Researcher: The target is a DUF2799 domain-containing protein from Pseudoalteromonas: MRYPIILLTLFLSACSSTETFITAEQCGTQNWKKLGYSSAMKGESIRIFDQVKKICNSQQAALAQPIFVDGYSDGLIEYCTFDNGFKIGESGLTSDSICPLELRKEFLAGYRQAKLIRDQTLAEMEREKRMRESMPNSANTPRSGNGN

The starting design is a 67-residue minibinder: MSMKELMRELLRFLYQKKFEIEDENDDDDDLSDEEKEKLMEKLYKQFSKKYNVDPEFFKSVFKSIFQ

Computed backbone of the complex, before any changes:
Amino acid sequence: MRYPIILLTLFLSACSSTETFITAEQCGTQNWKKLGYSSAMKGESIRIFDQVKKICNSQQAALAQPIFVDGYSDGLIEYCTFDNGFKIGESGLTSDSICPLELRKEFLAGYRQAKLIRDQTLAEMEREKRMRESMPNSANTPRSGNGN
Amino acid sequence: MSMKELMRELLRFLYQKKFEIEDENDDDDDLSDEEKEKLMEKLYKQFSKKYNVDPEFFKSVFKSIFQ
């Protein structure tokens, strides 16, 4: 009995593919400014560029770095806004803020407001569901007395 | 100078310094907390010669690049 369980778990390790940030073929043709912008808009750390140093040669990475950083700064300005914080919080996503100190409070203000609204909406939906289930003409729902 | 332009210049400065430090040393060696603090103070002084920047704002951007 013990051997079949062990063998089954060994087969689960096959075919794990990880998406890379870029491929080596892209090192010469990548739009670094657009990639920097989109990385920030996805909430990714600027340190994602550290991968470029490992994938591309050092000359390519040195040429790309200032261009990527310029695009990233543009995206970070747009990411770290109340409106985008609200959009992220509205989606129910958790976000580790990439926003520097001055911009962080604007993002978090939007995020927290949207999260509050979302939490209130979910609570209201749950309250309405319980009221419908307790209506006099509803079928009697037995207590959930089933043990696990 | 706008906050947008200040942040662009600060990101350029700090990431370029990170890039240079990694080229001069093994890039697998992490700086200690004490070494990071000394580096941050040095770079703050250098950057502040040209730009008026709040120390806490500088520190937050430094951490995003070096930590």

How does it sit?

Modeller: Its first helix lies along a mostly helical target surface. Binder M7 rests against target L76, I77, P100 and L103, while binder L11, Y15 and F19 cover a stretch including target S73, V69, I46 and Q65. Binder R8, R12 and K18 pair with target D74, D70 and D50, respectively. From the third helix, F57, S60 and V61 reach target P100 to E102. These structures, and every gain, loss or tie we discuss, are computed rather than measured.

Researcher: Each round mutates the parent sequence, the best design so far, and only improvements carry forward. Does M7->F/R8->Q/R12->Y reduce binding?

Modeller: Yes, predicted binding drops sharply. Binder F7 reaches target S73 but gives up I77 and L103. The arginines' salt bridges to target D74 and D70 disappear, though Q8 hydrogen-bonds to the latter. Removing both charges beside this acidic patch may be costly, but the mutations cannot be separated.

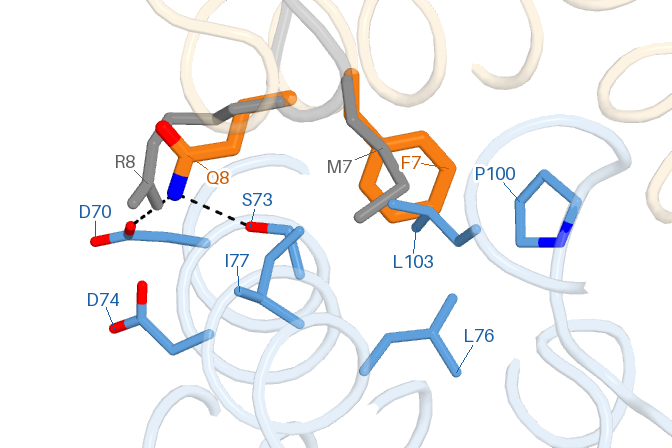
M7->F and R8->Q near target D70, D74 and L76, with old side chains gray, new ones orange and target residues blue. Each close-up shows one of several predicted models, with close polar atoms joined by dashes; the description keeps to bonds found in a majority of the models.

Researcher: With L11->F/F57->V/I65->L, would the binder hold on more firmly?

Modeller: No, far less firmly in the prediction. Binder F11 extends from target S73 to L76 and P100, while binder M7 loses target L76 and the smaller V57 loses target P100. The new ring may compete with its neighbours for that surface.

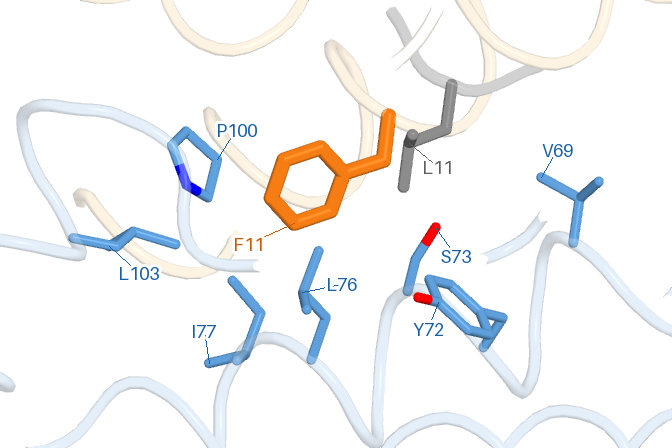
L11->F beside target S73, L76 and P100.

Researcher: Does M3->N/E56->W/I65->W leave binding unchanged?

Modeller: No, computed binding falls a long way, and the binder shifts. N3 loses methionine's contact with target E102. Neither tryptophan finds much to cover: W56 only grazes target E102, and W65 has no stable partner.

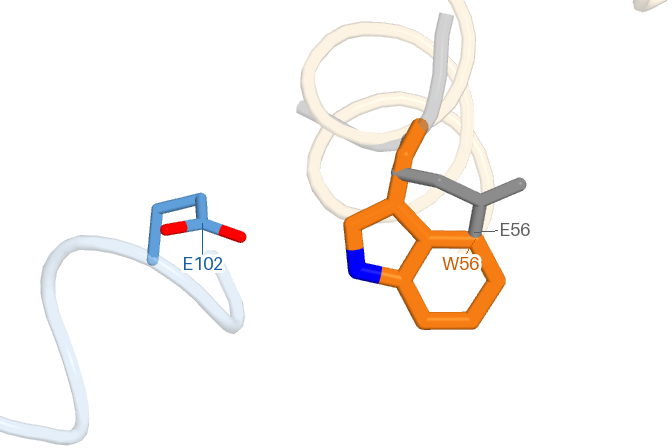
E56->W near target E102, with the old binder overlaid on the new pose.

Researcher: Does K4->R/F19->W/F57->M weaken binding?

Modeller: Yes, the predicted loss is large. Binder F19 lay against target K53, A61, A62 and Q65; in a shifted pose, the bulkier tryptophan keeps Q65 but moves to I46, F49 and V69. R4 retains target I77, while binder M57 and M7 both lose target P100.

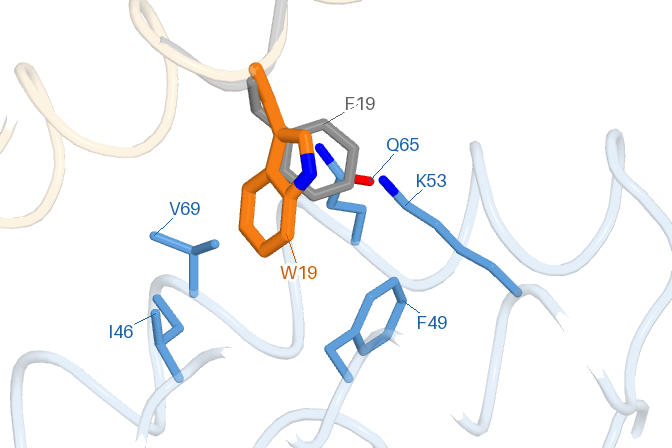
F19->W among target I46, F49, Q65 and V69, with the old binder overlaid on the new pose.

Researcher: Would K18->R/S60->Y/I65->L give a firmer hold?

Modeller: No, the modelled hold is much weaker, and the pose moves. Binder R18 loses the salt bridge to target D50 yet stays near positively charged target R47. Y60 lies against target L101 and E102 but lacks serine's hydrogen bond to the L101 backbone, perhaps because its hydroxyl sits too far out.

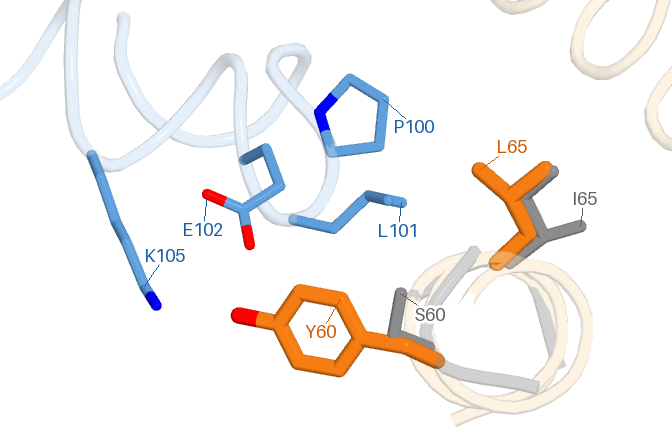
S60->Y and I65->L with target P100, L101 and E102, the old binder overlaid on the new pose.

Researcher: Is binding unchanged by L11->D/E22->K/I65->L?

Modeller: No, predicted binding goes down steeply. No reliable pose emerges, so contacts cannot explain it. Plausibly, aspartate is hard to bury where leucine met target S73, and lysine turns binder E22's attraction to target K53 into repulsion.

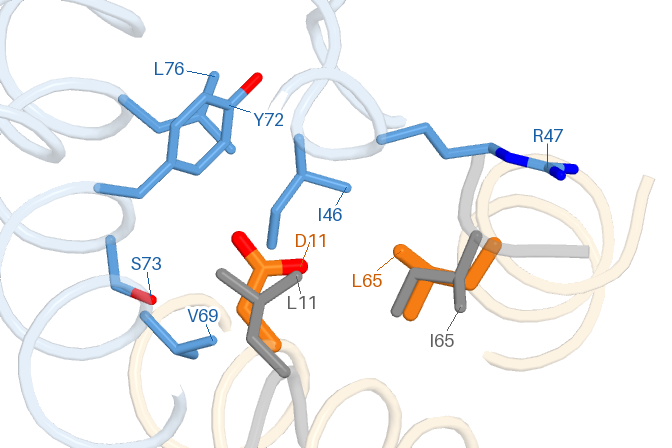
L11->D and I65->L with target I46, R47, V69 and S73.

Researcher: Does M7->A/F19->G/V61->A reduce binding?

Modeller: Yes, greatly, by the computed estimate. Binder A7 only brushes target I77, G19 leaves target A61 and A62, and binder A61 no longer reaches target P100. Stripping nonpolar surface from several places together probably leaves too little packing, and glycine may also loosen the helix.

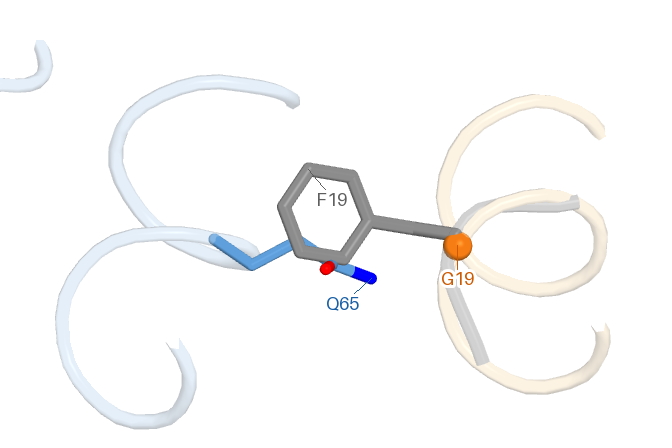
F19->G near target Q65, with the old binder overlaid on the new pose.

Researcher: Would the binder grip more tightly with F57->I/S60->E/Q67->W?

Modeller: No, it is predicted to grip less tightly. Binder E60 keeps the hydrogen bond to target L101 and adds a salt bridge to R104, while W67 preserves its backbone bond to target R47. However, I57 loses target P100, which may outweigh the new charge pair.

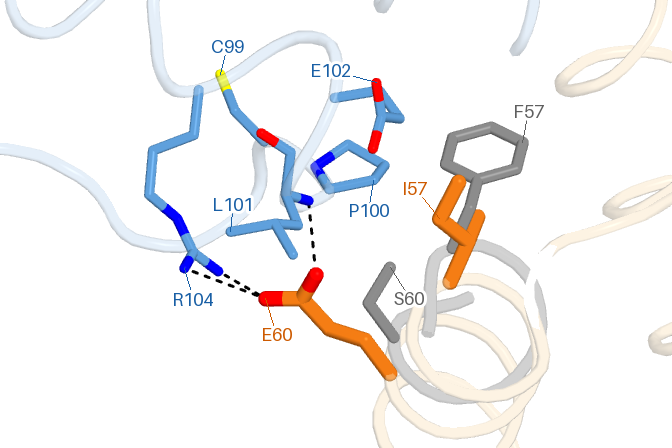
S60->E and F57->I around target P100, L101, E102 and R104.

Researcher: Does R8->K/S64->M/I65->V leave binding where it was?

Modeller: No, predicted binding goes up, and all three mutations enter the parent sequence. Binder K8 bridges both target D70 and D74, where arginine bridged only D74, and also leans on I77. Binder S64 hardly met the target, whereas M64 reaches target P100, a nonpolar ring suited to methionine. V65 remains peripheral. Either the charge pairing or the packing could explain the gain.

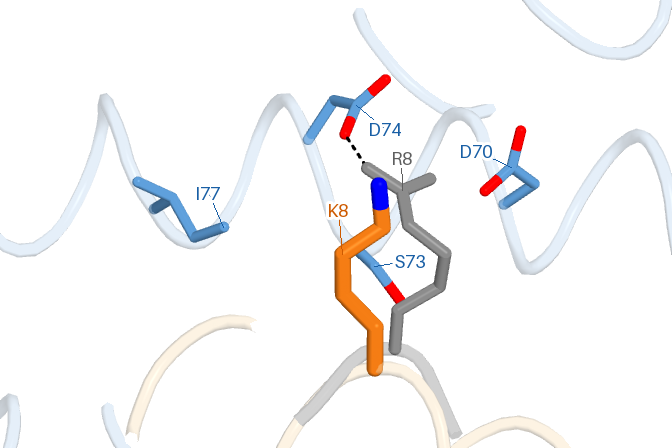
R8->K facing target D70, S73, D74 and I77.

Researcher: Does L11->I/Q16->H/S60->L lower binding?

Modeller: Yes, modelled binding is far below the new parent sequence. Binder I11 only skims target S73, perhaps because isoleucine branches close to the backbone. L60 still touches target L101 but its side chain cannot hydrogen-bond, and binder M64 loses target P100. Position 16 stays marginal.

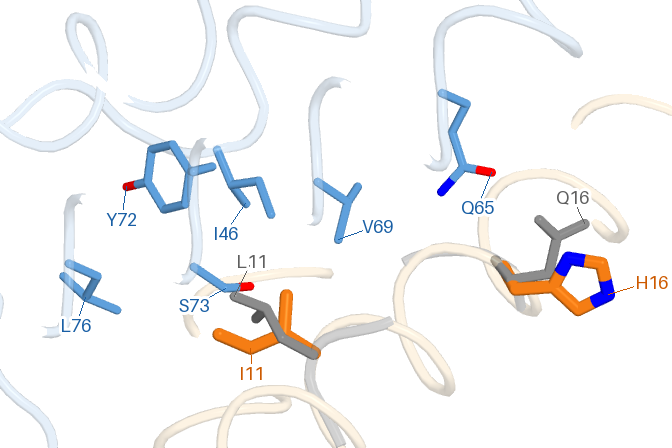
L11->I and Q16->H near target Q65, V69 and S73.

Researcher: With M7->F/R12->Q/D28->V, would it hold more firmly?

Modeller: Yes, more firmly in the prediction, so these join the parent sequence. Binder F7 keeps target L76, I77 and L103 and adds S73 and P100, spreading its ring over a largely nonpolar patch. Q12 trades the salt bridge with target D70 for a hydrogen bond to the P66 backbone and contact with V69. Next to V28, binder D29 now pairs with target R47. F7 also appeared in the unfavourable first round, so context seems to matter; here binder K8 still serves the acidic patch.

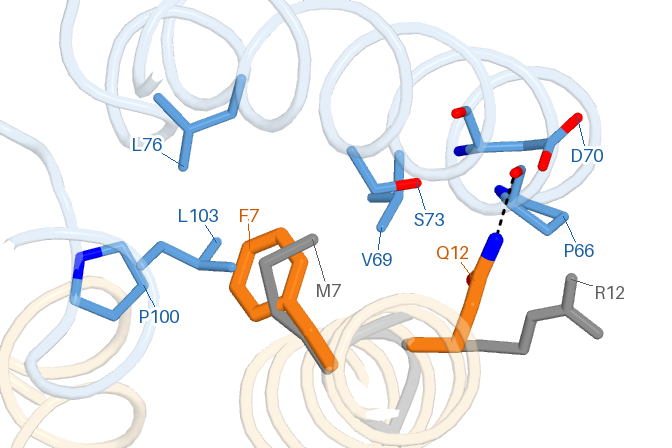
M7->F and R12->Q with target P66, V69, L76, P100 and L103.

Researcher: Does M3->E/Q12->K/Y15->Q leave binding unchanged?

Modeller: Yes, predicted binding is about level, and the parent sequence stays. Binder Q15 keeps target I46, Q65 and V69 but loses F49 and the hydrogen bond to D50. K12 drops the bond to target P66, and E3 sits near like-charged target E102. The contacts do not explain why this costs so little.

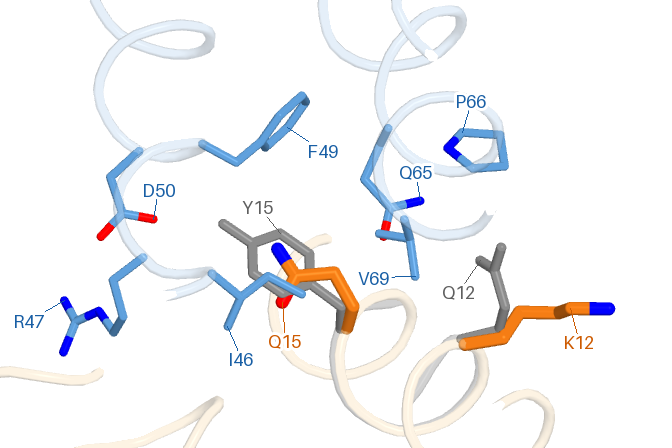
Y15->Q and Q12->K near target I46, F49, D50, P66 and V69.

Researcher: Does F19->Y/D29->K/E56->I reduce binding?

Modeller: Yes, computed binding declines. Binder Y19 keeps the ring's contacts and adds a hydrogen bond to the target S58 backbone, and I56 settles against target L101. But reversing the charge at binder position 29 removes the salt bridge to target R47, a plausible source of the loss.

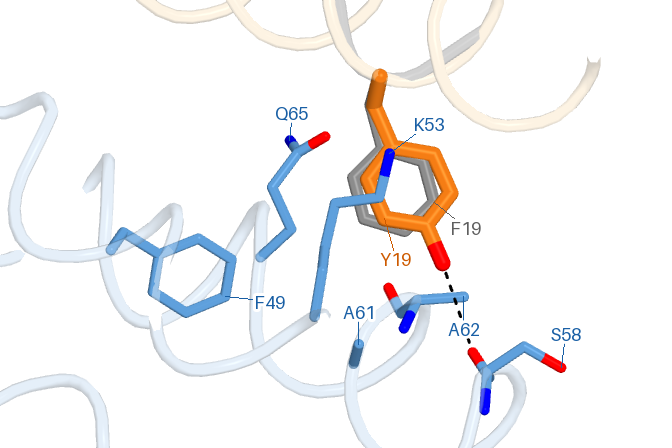
F19->Y beside target K53, S58, A61, A62 and Q65.

Researcher: Would L11->Y/K18->M/D29->E strengthen the hold?

Modeller: No, the expected hold is far weaker. Binder Y11 exchanges target S73 for Y72 and L76, while binder M64 loses target L76, suggesting crowding. M18 cannot form lysine's salt bridge with target D50. E29 loses target R47 despite keeping its charge, so side-chain length may matter there.

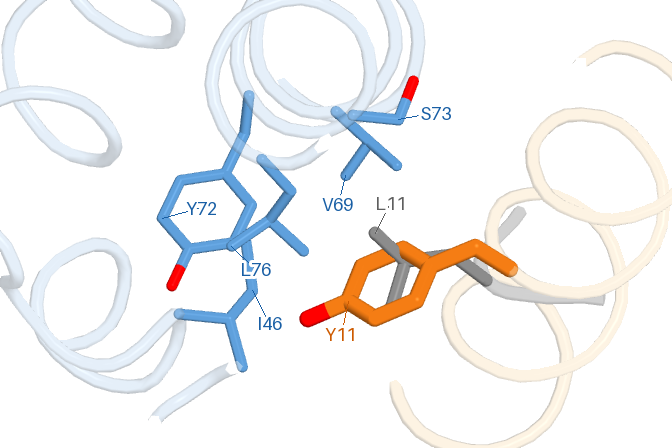
L11->Y among target I46, V69, Y72, S73 and L76.

Researcher: Does binding stay the same with F7->M/K8->A/Y15->I?

Modeller: Yes, roughly the same as predicted, so nothing carries forward. Binder M7 and I15 cover less of the target than the rings did, and A8 loses both salt bridges. However, binder K4 takes over target D70 and D74, which may compensate.

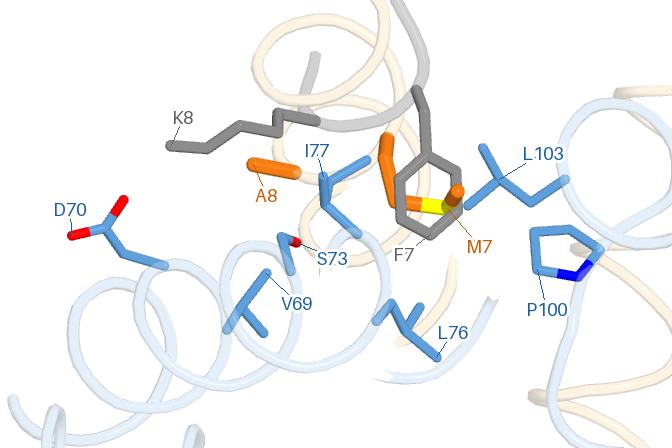
F7->M and K8->A near target D70, S73, L76 and P100.

Researcher: Does M3->I/F19->V/Q46->E reduce binding?

Modeller: No, predicted binding holds, and the parent sequence is kept. Binder I3 still meets target E102, and binder E46 has no stable target contact. V19 only grazes target K53 and Q65, while binder V65 gains a backbone hydrogen bond to target R47. The ring at position 19 appears dispensable in this combination.

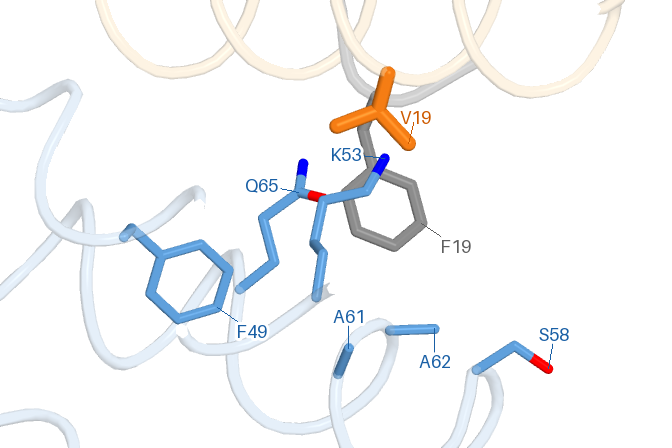
F19->V opposite target K53, A61, A62 and Q65.

Researcher: With Q12->E/D29->S/E56->F, would the binder attach more firmly?

Modeller: No, less firmly, as modelled. Binder E12 lacks the amide that could donate a hydrogen bond to the target P66 backbone, and neutral S29 gives up the salt bridge to target R47. F56 only brushes target L101, offering little in return.

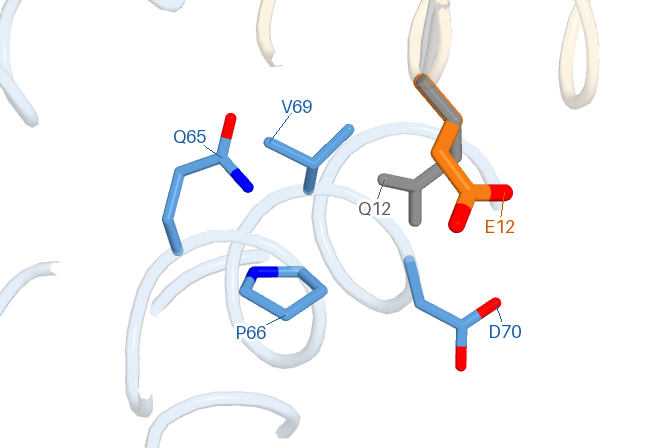
Q12->E near target Q65, P66, V69 and D70.

Researcher: Which design is best overall?

Modeller: The one carrying M7->F/R8->K/R12->Q/D28->V/S64->M/I65->V, predicted to bind far better than the start: MSMKELFKELLQFLYQKKFEIEDENDDVDDLSDEEKEKLMEKLYKQFSKKYNVDPEFFKSVFKMVFQ

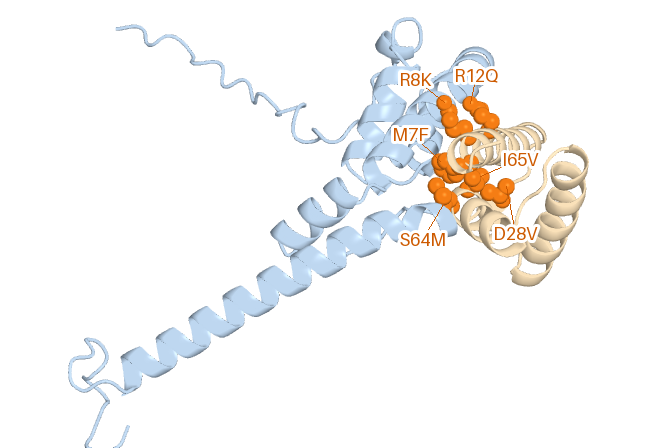
The final complex, with the target pale blue, the binder pale orange and side chains that differ from the start as orange spheres.

Researcher: What does this target want from a binder?

Modeller: Mutations came in groups, so individual preferences are inferences. The predictions favor nonpolar cover over target L76, I77, P100 and L103, supplied by binder F7 or M7, together with F57 and M64. They favor leucine at binder position 11, against target I46, V69 and S73, and serine at 60, bonded to the target L101 backbone. Every round replacing binder L11, F57 or S60 fares worse.

Around that core, they favor complementary charges: a lysine at binder position 8, or possibly 4, for target D70 and D74, binder K18 for target D50, and binder D29 for target R47. Binder positions 15 and 19 can accept some smaller side chains despite their broad contacts. The predictions argue against aromatic bulk or negative charge at position 11, tryptophan or glycine at 19, shrinking several packing residues together, and adding large hydrophobic groups at the rim, where they find little to touch.